# Reading a nanobody interface on a Colwellia HMA domain

The only tyrosine in our target sits on a helix, in a site that continues through a loop into a strand. The target is an HMA domain-containing protein from Colwellia, possibly just one domain of it, and the binder is a nanobody (VHH). All structures and outcomes here are model predictions, and none is measured in an experiment.

Target sequence: MSTEIEITVGIFKCQSDQEIFYQRLSEVTGIAKIVHSENRVQIWVNDKQSPQAFKDVSALCDIWHLSFRIIS

Starting nanobody: QVQLVESGGGSAQPGGSLRLSCAVSGSFSSILNAGWFRQAPGKQRELVARISSGDGSTNYADSVKGRFTISRDNGWNTVYLQSNSLKPEDSAVYYCNVFVYYAESGTLERYWGQGTQVTVSS

Predicted structure:
């Protein structure tokens, strides 16, 4: 099973910022899937790695000045 | 769907070498990165090495730096891990993974192989 996290993003000013953000997300070990739709990025995290993945996502969102919430 | 098949595992003596291979097949738009993870009994799966498709940058666990090298062929059909100076603590099941992009759905998804056992005698 997996936990869903939803990140509220604005409009990326350029494609390179978007690509950098996805690259950083993909480096979080517990993330299995990432879907971007409008101003939301949804990620799915494996349950076994949820505590560490939550810390990593929270830190990434802090650096990028984004908010997130856990769906589930 | 993407399939990953690891090979090249087996037994080694301390100080020995093994070359792991990960055959990548299936349909997708592009690969974002590929990596090798390992898991010993009773432990969590840990990153060993990762290589990015964009700039080709690599990332290694401190415990393997200088001993292991991740690489891939030009087409990303195969991802390799050259494992030198093997130690008993390197014994684990090694898993290949890729993070792929599907342009039609705007989705990025991680895939894992079945694993290949590496055993280094103590």

Numbering runs sequentially along each chain, without an antibody scheme. The target's helix carries that tyrosine, Y22, along with E19, Q23, R24, S26 and E27. Its loop includes V28 and I31, and its strand runs from A32 to H36. Every replacement is made in the nanobody, on the best design so far, and is judged against that design.

## Design 1

The replacements are L to F at position 32 in CDR1 and F to R at position 99 in CDR3. L32 rests on target Q23, and F99 on target S26, I31 and I34. Would this variant lose grip on the target?

Prediction: Yes, its grip loosens greatly, and no reliable complex emerges. Arginine may suit the hydrophobic isoleucines poorly, though either replacement could contribute.

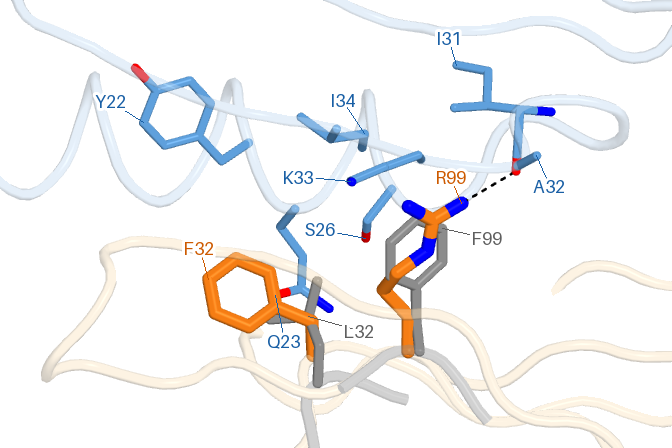
F to R at position 99 and L to F at position 32 near target Q23, S26, I31 and I34, with old side chains gray, new ones orange and target residues blue. Each close-up shows one of several predicted models, with close polar atoms joined by dashes; a bond that most other predictions lack is treated as absent in the text.

## Design 2

Suppose N to H at position 33 is present, in CDR1, where N33 hydrogen-bonds to target S26. Does the nanobody become a poorer binder?

Prediction: No, it is about as good as before, and the starting design stays. Histidine keeps the bond and leans on S26, which probably explains the tolerance. Elsewhere, binder R110 reaches target T29, while binder L32 leaves Q23.

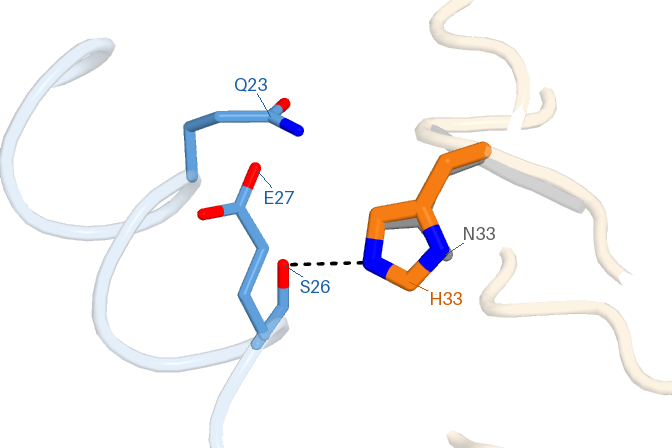
N to H at position 33, beside target Q23, S26 and E27.

## Design 3

Take R to A at position 110 in CDR3. R110 hydrogen-bonds to the backbone of target S26, V28 and I31, and it both touches target A32 and pairs with its backbone. Is binding better or worse?

Prediction: Worse; binding drops. Alanine retains the A32 contacts but loses the other bonds. Arginine's tip can donate hydrogen bonds to several carbonyls at once, which likely anchors it where the helix ends.

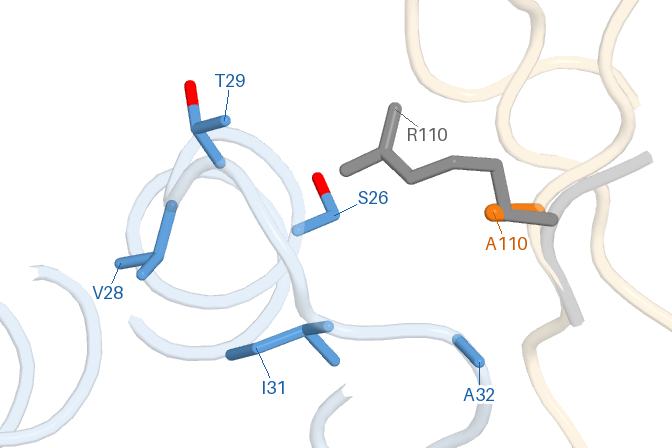
R to A at position 110, beside target S26, V28, I31 and A32.

## Design 4

Here F to R at position 99 accompanies R to Q at position 110. F99 lies against the target's isoleucines, and R110 holds the nearby target backbone. Would the grip weaken?

Prediction: Yes, severely, and the model finds no convincing pose. Glutamine is shorter than arginine and uncharged, and position 99 loses its ring. Either change could be responsible.

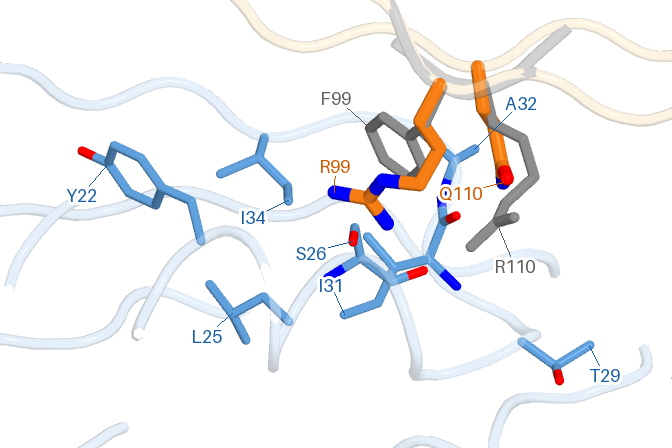
R to Q at position 110 and F to R at position 99, laid onto the earlier design's pose near target S26, I31, A32 and I34.

## Design 5

Suppose we combine N to Y at position 33 with R to K at position 110. N33 bonds to target S26, and R110 to the backbone around the target's loop. Is this a poorer binder?

Prediction: Yes, a much poorer one, with no dependable placement. Lysine keeps the charge but lacks arginine's broad, flat tip, and tyrosine may crowd position 33. Their effects cannot be separated.

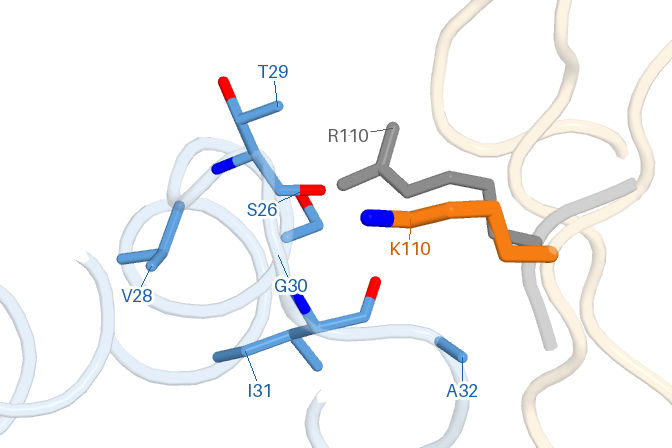
R to K at position 110, laid onto the earlier design's pose near target S26, V28, I31 and A32.

## Design 6

Consider L to Y at position 108 in CDR3. L108 sits against target Y22 and I34 and forms a backbone hydrogen bond with I34. Does binding rise or fall?

Prediction: It rises, and this becomes the best design so far. Tyrosine keeps those contacts, and its ring probably covers the Y22 and I34 surface more fully. Binder G106 gains a backbone bond with target H36, and binder L32 reaches Y22, while framework F37 leaves target T29.

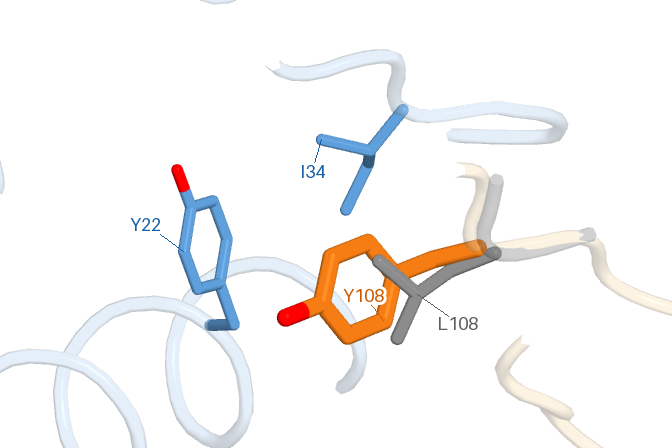
L to Y at position 108, beside target Y22 and I34.

## Design 7

The replacements are S to R at position 52 in CDR2 and G to Q at position 106 in CDR3. S52 hydrogen-bonds to target Q23, and G106 pairs with the backbone of target H36. Would the nanobody lose grip?

Prediction: No, its grip tightens, and both replacements join Y108 in the best design so far. R52 lies against Q23 and forms a salt bridge with target E27. Q106 keeps the backbone bond and adds contact with H36, while binder L32 eases off Y22. Either new side chain could supply the gain.

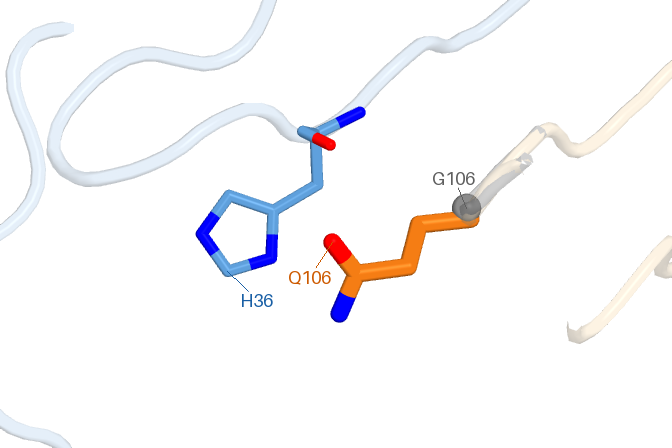
G to Q at position 106, beside target H36.

## Design 8

Suppose R to E at position 52 is present, replacing the arginine that touches target Q23 and pairs with target E27. Does the binder become poorer?

Prediction: Yes, far poorer. E52 still touches Q23 but puts a negative charge beside E27, so repulsion probably replaces attraction. Binder F99 also loses target I31, and Q106 no longer rests against H36.

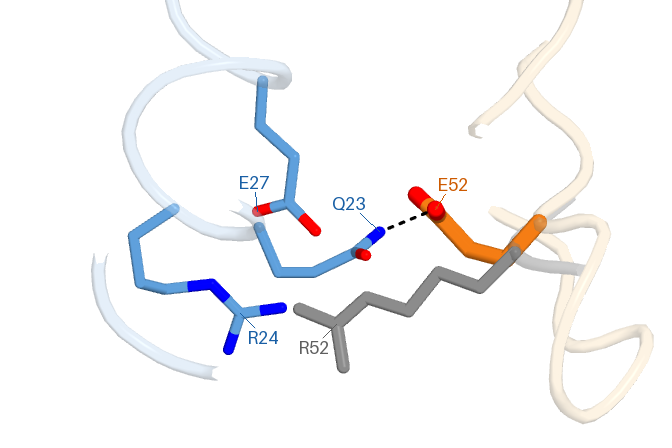
R to E at position 52, beside target Q23, R24 and E27.

## Design 9

Take L to Q at position 32 with F to Y at position 99. L32 now only grazes target Y22, Q23 and S26, while F99 contacts target S26, I31 and I34. Is binding better or worse?

Prediction: Much worse. Q32 merely brushes Q23, and Y99 keeps S26 and I34 but loses I31. The added hydroxyl may fit badly by the isoleucines, although glutamine could share the blame.

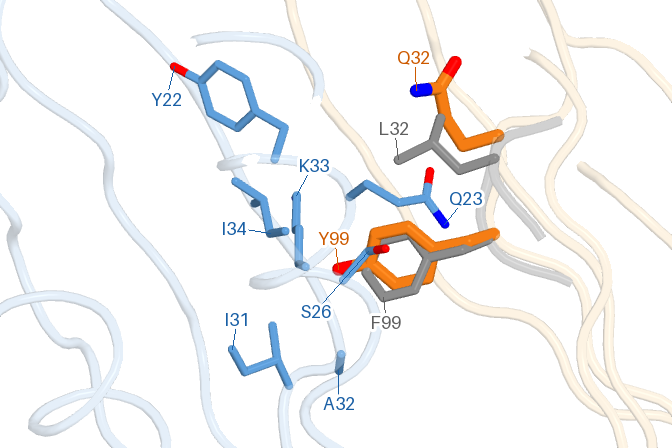
F to Y at position 99 and L to Q at position 32, near target Y22, Q23, S26, I31 and I34.

## Design 10

The replacement is Y to T at position 108, where Y108 covers target Y22 and I34 and bonds to the I34 backbone. Would the grip loosen?

Prediction: Yes, greatly. Threonine keeps both interactions with I34 but loses Y22, and a new contact between binder F99 and target A32 does not compensate. This position appears to need enough bulk to span helix and strand.

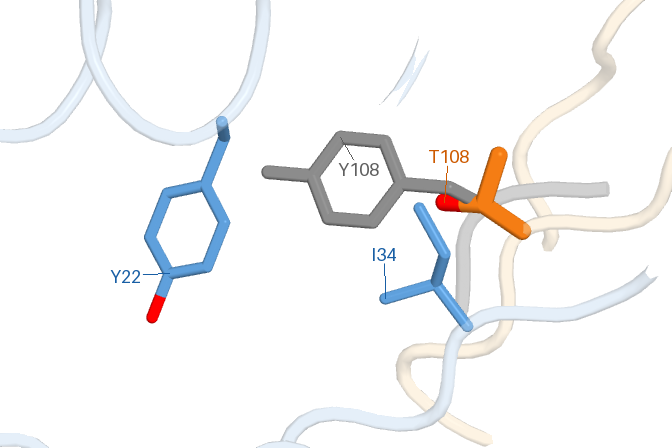
Y to T at position 108, beside target Y22 and I34.

## Design 11

Suppose R to Y at position 110 replaces the arginine bonded to the backbone of target S26, V28, I31 and A32. Is the result a poorer binder?

Prediction: Yes, by a wide margin, and no trustworthy pose appears. Tyrosine likely cannot reproduce arginine's hydrogen bonds. Since alanine is less damaging, the rigid ring may also get in the way.

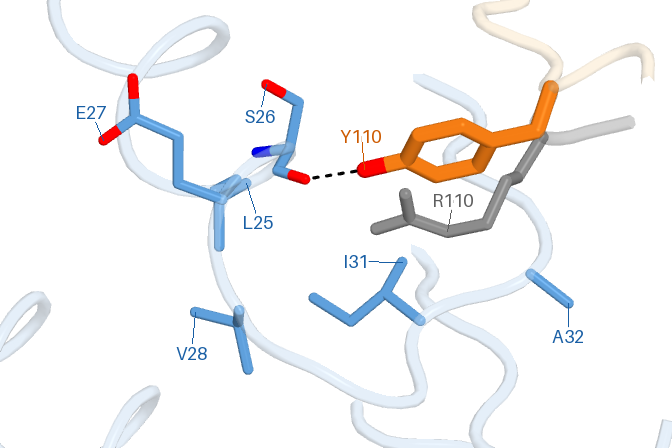
R to Y at position 110, near target S26, V28, I31 and A32.

## Design 12

Consider N to G at position 33 with F to L at position 99. N33 bonds to target S26, and F99 rests on S26, I31 and I34. Does binding improve or drop?

Prediction: It drops sharply, leaving the pose uncertain. Glycine has no side chain to bond with, and leucine offers less surface than phenylalanine. Either loss may matter.

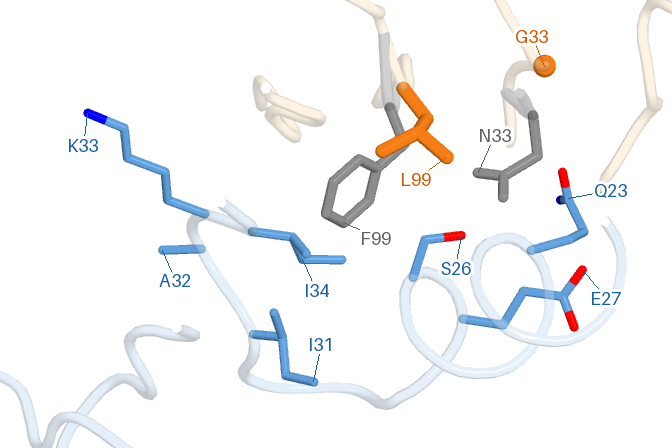
F to L at position 99 and N to G at position 33, near target S26, I31 and I34.

## Design 13

The replacement is R to Y at position 52, where R52 touches target Q23 and forms a salt bridge with target E27. Would this variant lose grip?

Prediction: No, its grip stays about the same, and R52 is retained. Y52 rests on both residues and hydrogen-bonds to E27. Binder L32 settles against target Y22 and Q23, and R110 against target T29. A neutral hydrogen-bond donor with a broad surface can apparently stand in for the positive charge.

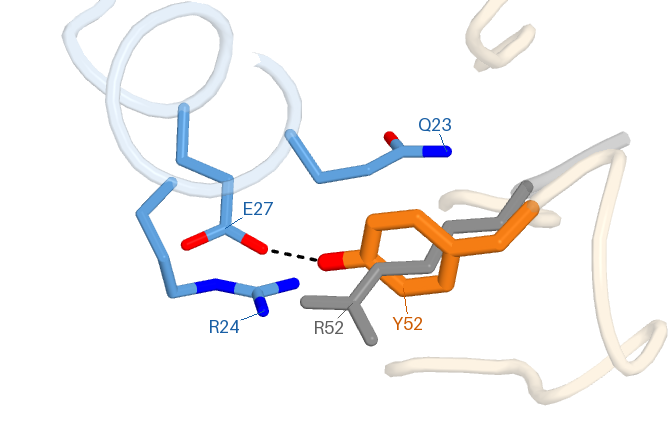
R to Y at position 52, beside target Q23, R24 and E27.

## Design 14

Suppose R to Y at position 50 is present, in CDR2. In the best design so far, R50 lies against target E27 and forms a salt bridge with it. Does the binder become poorer?

Prediction: Yes, a poorer one. Y50 still touches E27, and binder L32 gains Q23, but the salt bridge disappears. Unlike Y52, this tyrosine offers E27 no hydrogen bond in exchange, which may explain the difference.

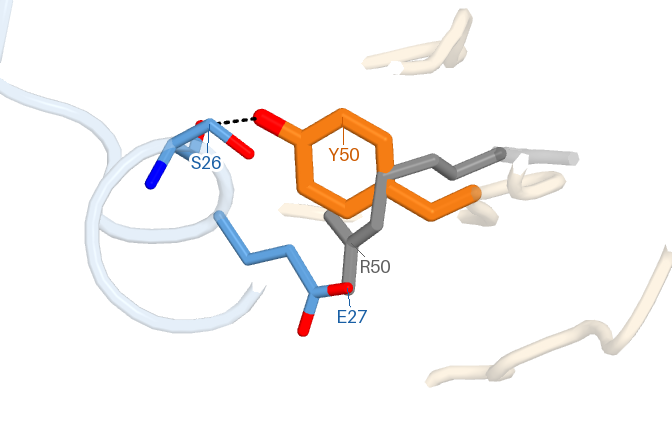
R to Y at position 50, beside target S26 and E27.

## Design 15

Take R to N at position 52 with Q to G at position 106. R52 engages target Q23 and E27, while Q106 rests on target H36 and pairs with its backbone. Is binding better or worse?

Prediction: Worse. N52 touches only Q23, and G106 keeps only the backbone bond. This undoes the side-chain contacts gained in design 7, again without showing which matters more.

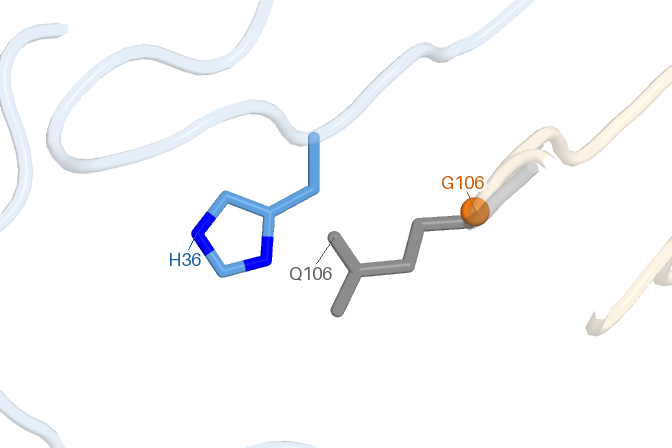
Q to G at position 106, beside target H36.

## Design 16

The replacement is L to Y at position 32, where L32 lightly brushes target Y22, Q23 and S26. Would the grip weaken?

Prediction: Yes, it weakens. Y32 nevertheless lies against Y22 and Q23 and hydrogen-bonds to the backbone of target E19. These added contacts do not explain the decline.

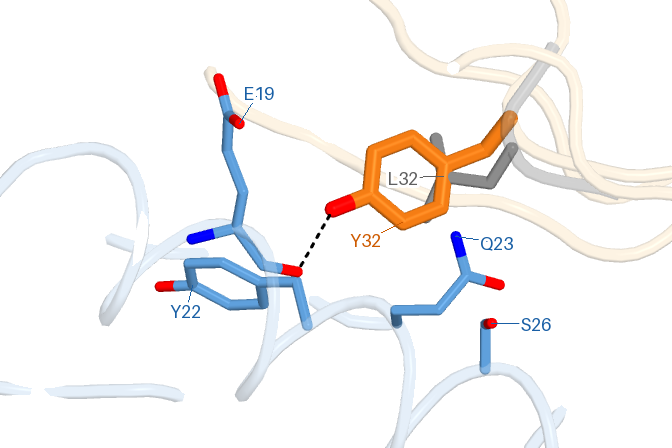
L to Y at position 32, beside target E19, Y22, Q23 and S26.

## Design 17

Suppose L to F at position 32 comes with F to A at position 99. L32 skims the target's helix, while F99 contacts target S26, I31 and I34. Is this a poorer binder?

Prediction: Yes, poorer. F32 spreads across target E19, Y22, Q23 and S26, with a backbone hydrogen bond involving Q23, but A99 makes no lasting contact. Binder R110 loses its bonds to target V28 and I31 and no longer rests against A32. The ring at 99 may help position that arginine, though this pair cannot prove it.

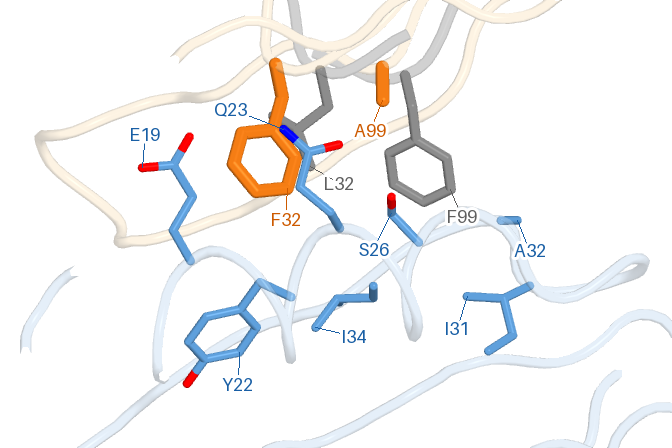
L to F at position 32 and F to A at position 99, near target E19, Y22, Q23, S26, I31 and I34.

## Design 18

Consider F to W at position 99 with Y to W at position 108. F99 touches target S26, I31 and I34, while Y108 covers target Y22 and I34. Does binding rise or fall?

Prediction: It rises, and both tryptophans enter the best design so far. Each keeps its predecessor's contacts. W99 adds target A32 and K33 and a hydrogen bond to the S26 backbone, and W108 extends to target H36. Binder Q106 gains another hydrogen bond to H36, binder E109 forms a salt bridge with target K33, and L32 settles on Q23. The larger rings probably fill the space between helix and strand better, but neither earns the credit alone.

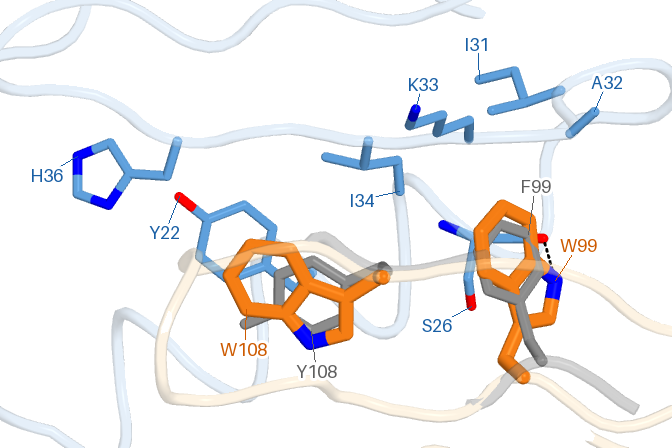
F to W at position 99 and Y to W at position 108, near target Y22, S26, I31, I34 and H36.

## Design 19

The replacements are R to Y at position 52 and W to D at position 99. R52 touches target Q23 and pairs with E27, close to the like charge of target R24. W99 spans target S26 and I31 through I34. Would this variant lose grip?

Prediction: Yes, drastically, with no credible pose. Because Y52 alone is tolerated in design 13, the likelier cause is the small, charged aspartate facing a largely hydrophobic patch.

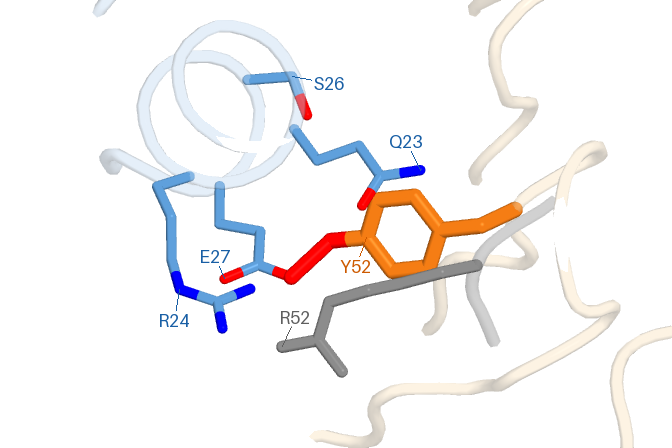
R to Y at position 52, beside target Q23, R24, S26 and E27.

## The resulting nanobody

Design 18 is the best overall, with a confidently modelled interface and predicted binding far better than the start. It carries S to R at position 52, F to W at position 99, G to Q at position 106 and L to W at position 108.

Final sequence: QVQLVESGGGSAQPGGSLRLSCAVSGSFSSILNAGWFRQAPGKQRELVARIRSGDGSTNYADSVKGRFTISRDNGWNTVYLQSNSLKPEDSAVYYCNVWVYYAESQTWERYWGQGTQVTVSS

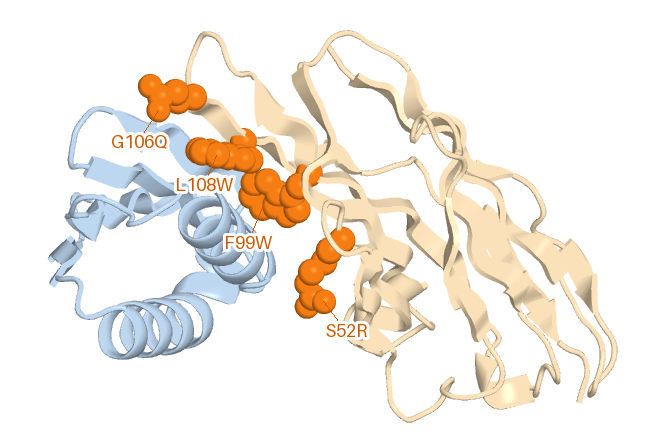
The whole final complex, with the target pale blue, the binder pale orange and the side chains that differ from the start as orange spheres.

## What this target wants

The predictions favor a CDR3 that pairs its backbone with the target's strand at A32, I34 and H36 and sets large aromatic rings between strand and helix. Binder position 108 needs to reach target Y22 as well as I34, which tyrosine and tryptophan do and threonine does not. Position 99 does best with phenylalanine or tryptophan against target S26, I31 and I34. Every design with another residue there fares worse, though each carries a second replacement.

At position 110, the predictions favor arginine, bonded to the target backbone where the helix ends; no alternative tried matches it. Target E27 favors arginine at binder position 50 and either arginine or tyrosine at 52. Around these, the favored design keeps N33 bonded to target Q23 and S26, Q106 against H36, T107 against K33 and V35, and E109 paired with K33.

The predictions argue against a negative charge at 52, a small side chain at 108, and small or charged residues at 99. They also favor leaving leucine at binder position 32, where tyrosine makes more contacts yet lowers predicted binding.